Tuning a helical minibinder against structural protein P5

The surface that the binder covers on structural protein P5, from an uncultured Alistipes species, is a largely helical patch of nonpolar side chains, bordered by arginines and loops. The binder is a 64-residue minibinder that lays two helices across it. All structures and outcomes described here are computed predictions, and none has been measured.

The target sequence, which may be one domain of the protein, is: MSRGLDNRNPGNIRRSRVRYKGEVHPSSDPEFKQFRSAAWGYRAVFVVLHTYRVRHSLDTVAQMIARWAPPSENRTDLYVRFVAGACGVAEDEVLDTLDGGTMIPLVRAVSRMENGVAADAAAVLRGWELFAEDYGGSRTAAKMPSAHVRSPGGRPGACRAKNLPQGRTAVPGGAGASSRRRKPKETK

The starting binder is: MKLTPEEMDRIVAEVIADDAEVSAEYRANPGSPEAQEAYAALLEVLADVILLYEEFLEEQRALQ

Predicted structure:
Amino acid sequence: MSRGLDNRNPGNIRRSRVRYKGEVHPSSDPEFKQFRSAAWGYRAVFVVLHTYRVRHSLDTVAQMIARWAPPSENRTDLYVRFVAGACGVAEDEVLDTLDGGTMIPLVRAVSRMENGVAADAAAVLRGWELFAEDYGGSRTAAKMPSAHVRSPGGRPGACRAKNLPQGRTAVPGGAGASSRRRKPKETK
Amino acid sequence: MKLTPEEMDRIVAEVIADDAEVSAEYRANPGSPEAQEAYAALLEVLADVILLYEEFLEEQRALQ
């Protein structure tokens, strides 16, 4: 299990003076917060993205992901493309962070990138419900059908990337960038 | 076997080209089950390439 999932912090939100509902304090991880459940961890991700929009005017996939996964450490262009595709939105489309039809797929995509595995859909939905209870979010019909975000049966990465390196270079379960991403500090 | 920067660039260029082709077909035929499956598979490949690239950057920094 990834470091984020071990912490019940699927967004890898860094330790800070800001406290989120459901946070376990102090965290036993020296860099990252811990939450009582994955659902509370997902709620915190919805809060961070909402804060991006309302306090920092970062309101598109391109802008949010540039903050979340900066170019100095990532191919942010590919990350933006992946999240936008998973959500069924254009990269520069203004998002409503109170719209669950958009934000639930977005957070599932971010979780996939942070942890290297498909998000627990039930935990994401519970995190959304906890967020919406406090912030007044609503649901609309999901834009891209949920079918395109479905985990394929067992063999992710059956593409040309796997054909170049042989053996053990197929998608490693990544202690790497996903667990060490520089996440935005929580801002209120 | 470690990837060279040139090999990593080719992998990225290939997924970008595949994305353009598959995405265009999906936009033209969004109700097609074949186009939907190809689009979903492309997104999984894209996620894998992103994670591979991040590991590649970590390895390059460790060599510095």

In the starting model, the binder's second helix rests on target Leu78, Phe82 and Met113 and forms salt bridges with target Arg112, while its first helix meets target Arg81. Each candidate makes one substitution in the current lead, the best design so far.

The first candidate carries p.Asp48Leu, replacing a second-helix aspartate that pairs with target Arg112. This form of the binder is predicted to grip the target far less tightly. The leucine finds no lasting partner, and the binder shifts, losing the packing of its Tyr26 on target Met144 and its Leu46 on target Arg81. The missing charge pair is the likely cause.

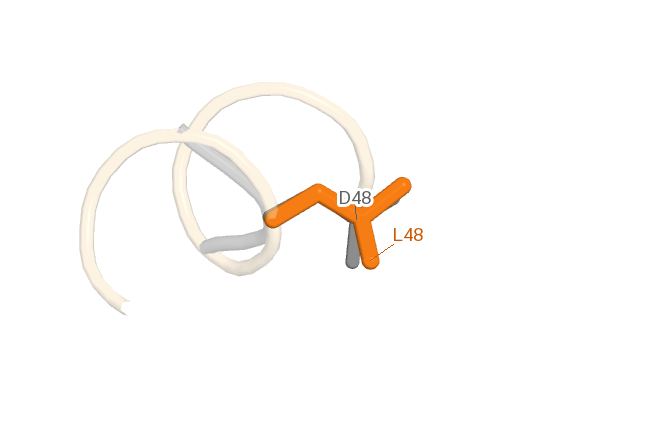
Close-up of p.Asp48Leu with the old binder laid onto the new pose, the old side chain gray and the new one orange; target residues, blue in these close-ups, are too distant to appear here. Here and below, any dashes link polar atoms that lie close in one sampled model; the discussion ignores those that don't recur across predictions.

Consider p.Glu55Tyr, at a second-helix glutamate that lies against target Pro172. In the model it greatly worsens binding. The binder can no longer be placed reliably on the target, so no contacts explain the result, although a bulky ring may fit poorly beside this loop.

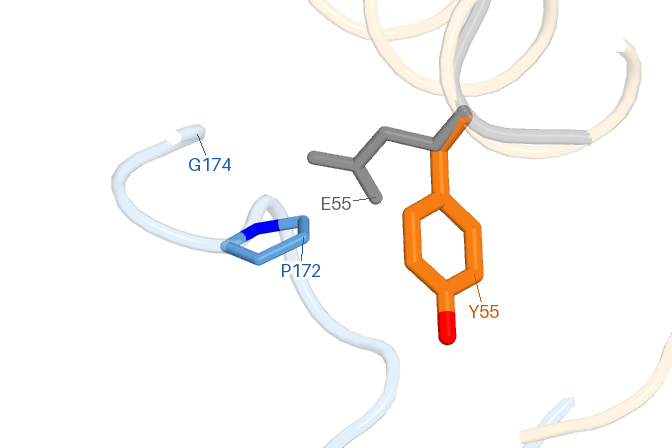
The p.Glu55Tyr variant laid onto the earlier pose, with target Pro172 and Gly174.

The substitution p.Lys2Met alters a loop residue near the binder's amino terminus that has no stable contact with the target. The binder bearing it outperforms the current lead in predicted binding, and Met2 is carried forward. The methionine also lacks a partner, but the binder resettles: its Asp18, Val45 and Asp48 gain packing on target Cys159, Lys162 and Leu164, respectively, while its Tyr26 leaves target Met144. The benefit appears to be indirect.

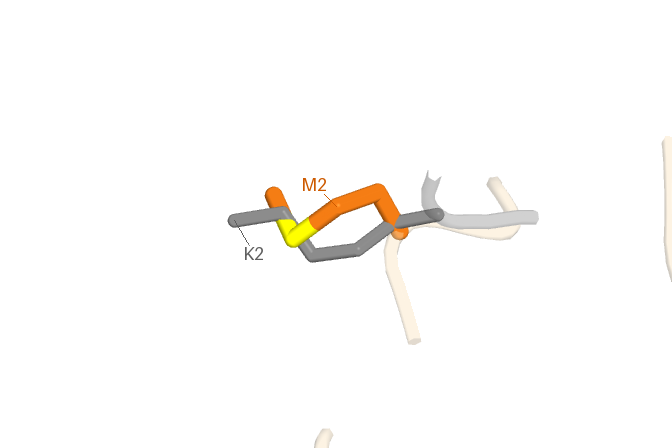
The site of p.Lys2Met, with no target residue near enough to draw.

Next, p.Arg27Glu reverses the charge of a first-helix residue with no persistent target contact. Following this substitution, computed binding is reduced. The glutamate reaches target Ala147, but the binder moves, parting its Leu3, Val45 and Asp48 from target Pro165, Cys159 and Leu164. These losses probably outweigh the gain.

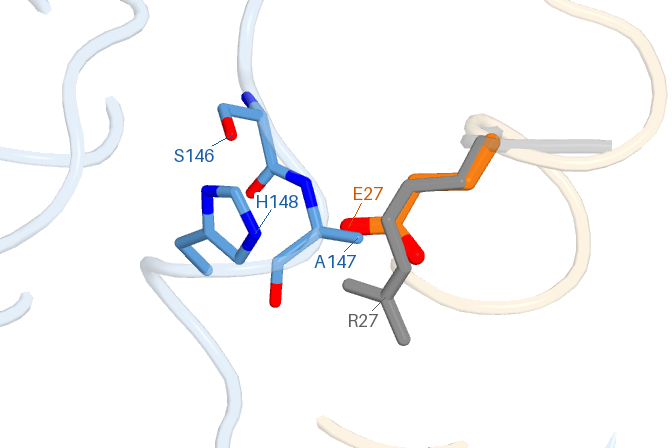
The site of p.Arg27Glu, old binder laid onto the new pose, with target Ser146, Ala147 and His148.

Through p.Val45Ile, the binder is modified where its second helix touches target Cys159, Ala161 and Lys162, and its predicted affinity falls. Isoleucine keeps only Cys159, and binder Asp18 loses contacts that include a hydrogen bond to the backbone of target Arg160. The extra carbon may disturb the fit against this stretch of the target.

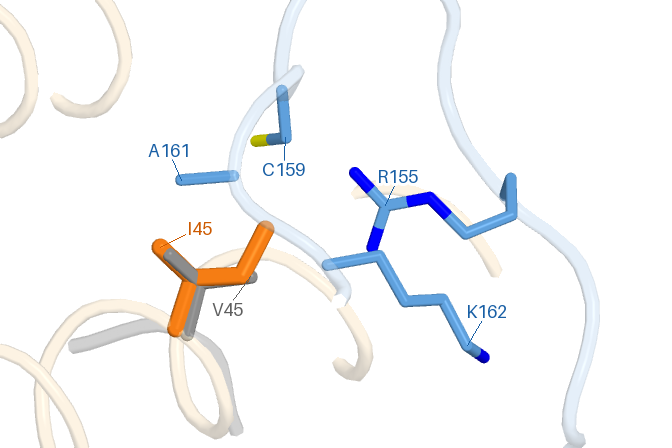
The site of p.Val45Ile, with target Arg155, Cys159, Ala161 and Lys162.

The substitution p.Tyr53Trp enlarges a second-helix ring that leans on target Arg75. This form is expected to hold the target less tightly. Tryptophan still meets Arg75, but binder Asp18 loses its packing on target Arg160, and binder Val45 slips from target Ala161 and Lys162. Accommodating the larger ring seems to cost contacts elsewhere.

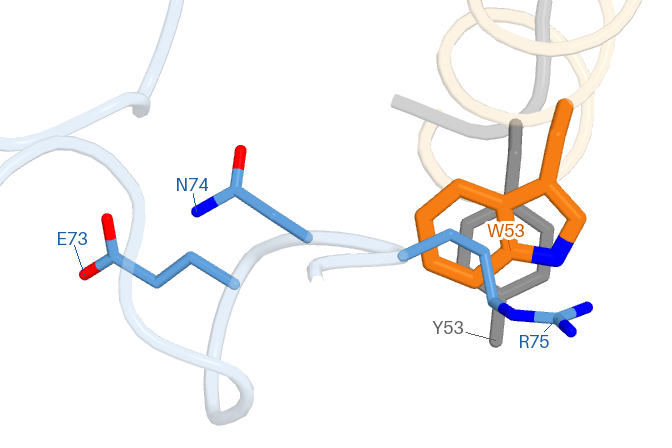
The site of p.Tyr53Trp, with target Glu73, Asn74 and Arg75.

Consider p.Ala47Ser, which adds a hydroxyl to a second-helix alanine seated on target Phe82. It sharply worsens modelled binding. Serine retains Phe82 and even forms a hydrogen bond to target Arg112, while packing on target Cys159 and Lys162 is lost elsewhere. A polar group sheds water to enter a nonpolar site, and the new bond may not repay that cost.

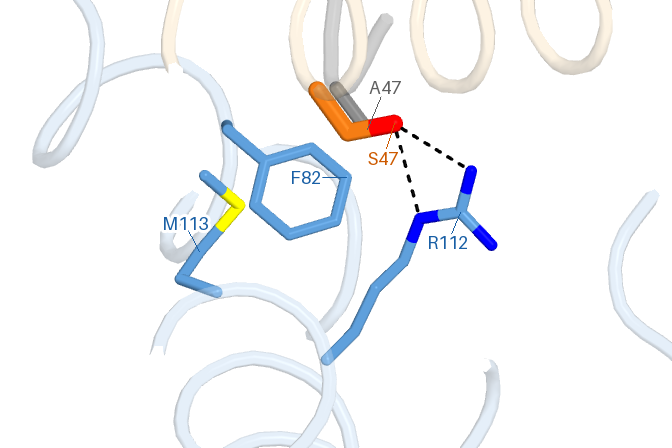
The site of p.Ala47Ser, with target Phe82, Arg112 and Met113.

In p.Leu42Met, the residue replaced is a second-helix leucine that only grazes target Arg81 and Cys159. This candidate is predicted to underperform the current lead. Methionine makes no lasting contact, and although binder Tyr39 gains packing on target Gly85, binder Asp18 and Val45 both leave target Cys159. The branched leucine may help to position its neighbours.

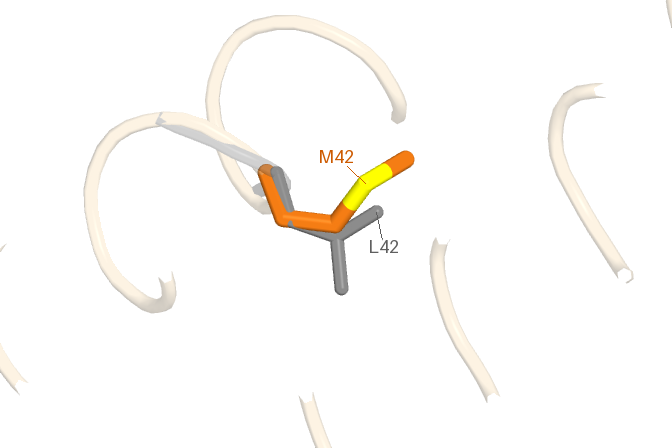
The site of p.Leu42Met, old binder laid onto the new pose, with no target residue in drawing range.

The substitution p.Glu44Arg reverses a second-helix charge that forms a salt bridge with target Arg112. Following the change, predicted binding is greatly reduced. The new arginine merely brushes Arg112, and binder Asp18 loses its hold on target Cys159 and Arg160. Like charges now stand where opposite charges paired, which plausibly explains the decline.

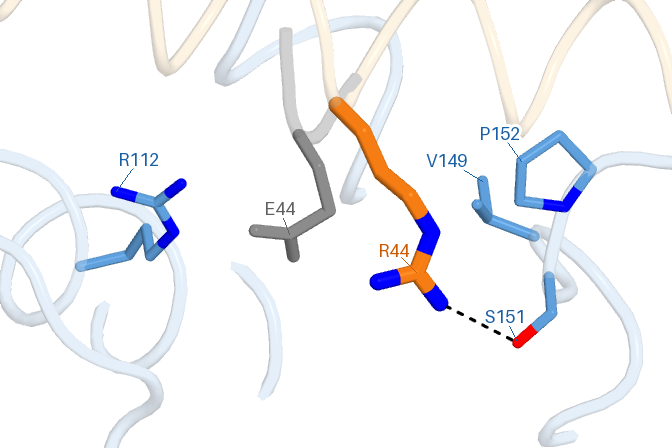
The site of p.Glu44Arg, with target Arg112, Val149, Ser151 and Pro152.

Through p.Ala47Leu, the binder's alanine on target Phe82 becomes a larger nonpolar residue, and computed affinity falls. Leucine touches target Phe82, Arg112 and Met113, but the binder shifts and its Asp48 loses the salt bridge to Arg112. The site seems to tolerate added bulk better than the polarity of serine, while preferring alanine to both.

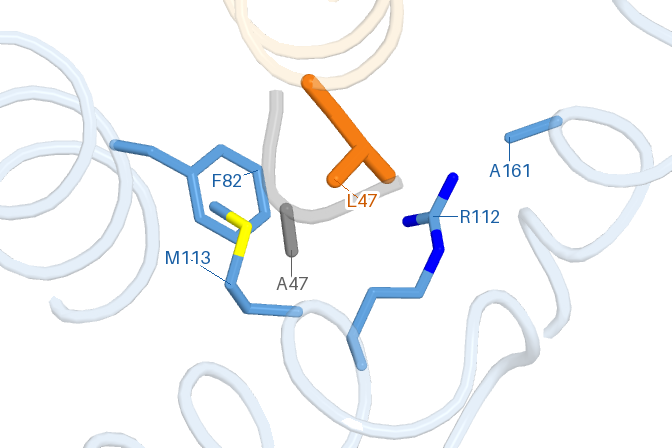
The site of p.Ala47Leu, with target Phe82, Arg112, Met113 and Ala161.

Another candidate, p.Ala47Pro, replaces the same alanine against target Phe82. The proline form is predicted to grip far less tightly. The model gives it no dependable position on the target. Proline lacks the backbone hydrogen needed for helical hydrogen bonding, so it probably distorts the second helix.

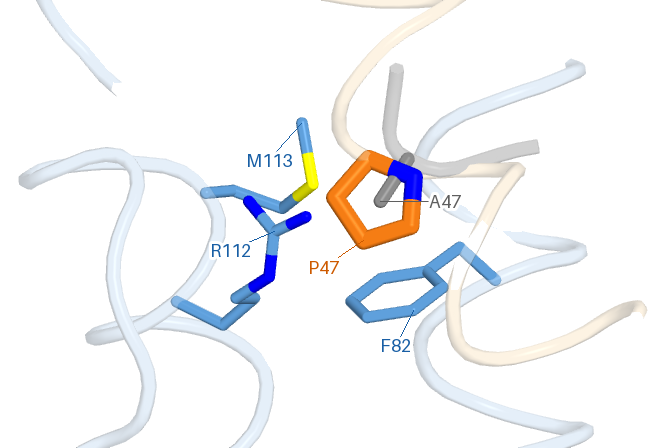
The p.Ala47Pro variant laid onto the earlier pose, with target Phe82, Arg112 and Met113.

Consider p.Glu54Arg, at a second-helix glutamate that in the current lead only skims target Asn74. It improves predicted binding, and Arg54 joins Met2 in the current lead. The arginine forms a hydrogen bond with Asn74 and a salt bridge with target Glu114. Binder Ile50, Tyr53 and Leu57 gain packing on target Tyr79, Asn74 and Glu73, though some is lost around target Lys162. A long, positive side chain appears to suit this acidic corner.

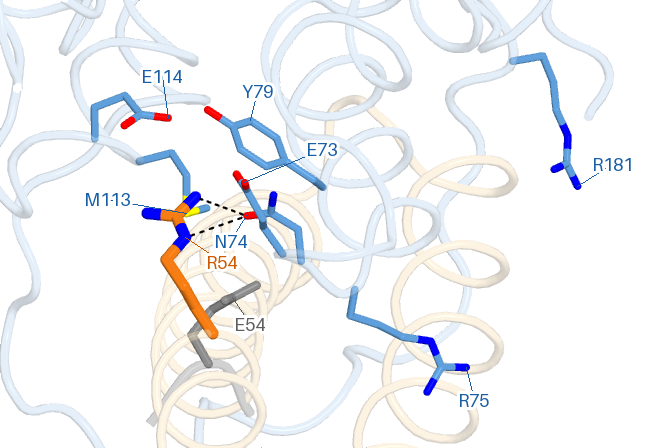
The site of p.Glu54Arg, with target residues including Glu73, Asn74, Glu114 and Arg181.

The substitution p.Arg27Glu now returns in the new lead, where binder Arg27 again lacks a stable partner. The binder bearing it performs about like the current lead in the model and is not kept. The pose moves, but the glutamate makes no lasting contact. Its earlier penalty may therefore have depended on how the previous lead sat on the target.

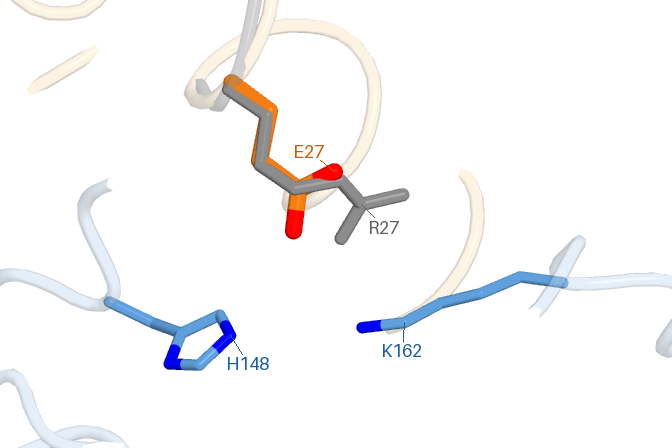
The site of p.Arg27Glu, old binder laid onto the new pose, with target His148 and Lys162.

With p.Glu25Val, a first-helix glutamate that has no regular target contact becomes nonpolar. Following this substitution, modelled binding is essentially unaltered, and the current lead stands. Although the binder shifts, valine also finds no partner, suggesting that this position contributes little.

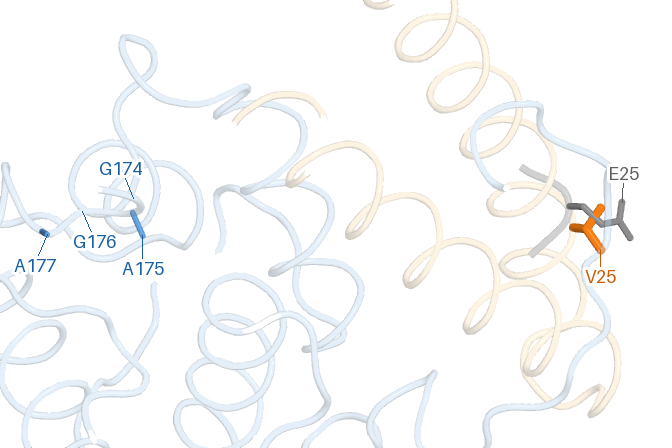
The site of p.Glu25Val, with target Gly174, Ala175, Gly176 and Ala177.

Through p.Ile50Thr, the binder is modified at a second-helix isoleucine nestled among target Leu78, Tyr79, Phe82 and Met113. Its predicted affinity rises, and this candidate becomes the current lead. Threonine keeps Tyr79 and Met113, and binder Ala47 now reaches Met113 too, while binder Leu46 leaves target Leu78 and Phe82. The contacts alone do not explain the gain, though a smaller side chain may let the helix settle differently.

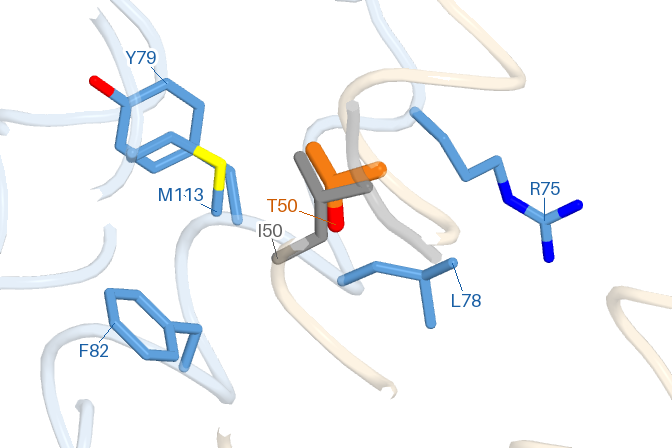
The site of p.Ile50Thr, with target Arg75, Leu78, Tyr79, Phe82 and Met113.

The best design overall combines p.Lys2Met, p.Glu54Arg and p.Ile50Thr. It is predicted to bind far better than the starting binder, and its interface is modelled with confidence.

Its sequence is: MMLTPEEMDRIVAEVIADDAEVSAEYRANPGSPEAQEAYAALLEVLADVTLLYREFLEEQRALQ

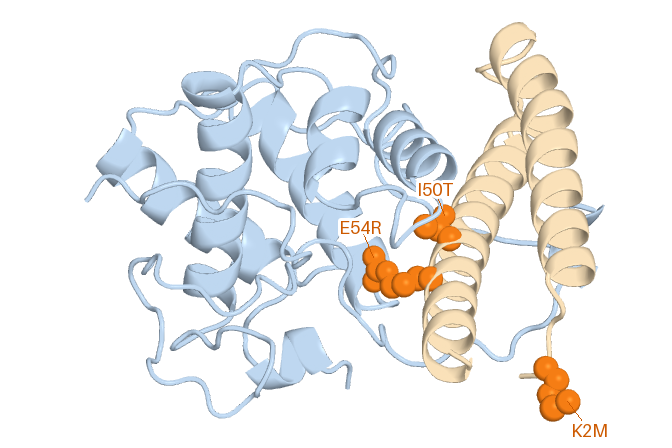
The whole final complex, with the target pale blue, the binder pale orange and the side chains that differ from the start as orange spheres.

Against this target, the predictions favor a closely fitted nonpolar centre surrounded by complementary charges. Binder Leu43, Ala47 and Leu51 cover target Phe82 and Met113. Position 47 does best as a small, nonpolar, helix-forming residue, and position 50 does better with threonine than isoleucine. Acidic side chains are favored at binder positions 44 and 48, facing target Arg112, and arginine at 54, facing target Asn74 and Glu114. Binder Asp19, Ser23 and Tyr39 engage target Arg81, and binder Asp18 pairs with target Arg160, although no substitution tests these roles. Methionine at binder position 2 seems to help indirectly.

The predictions most strongly disfavor replacing the binder's acids at 44 and 48, or placing serine or proline at 47 or tyrosine at 55. They also disfavor methionine at 42 and added bulk at 45, 47 and 53, where a side chain can keep or even add local contacts while costing others across the interface.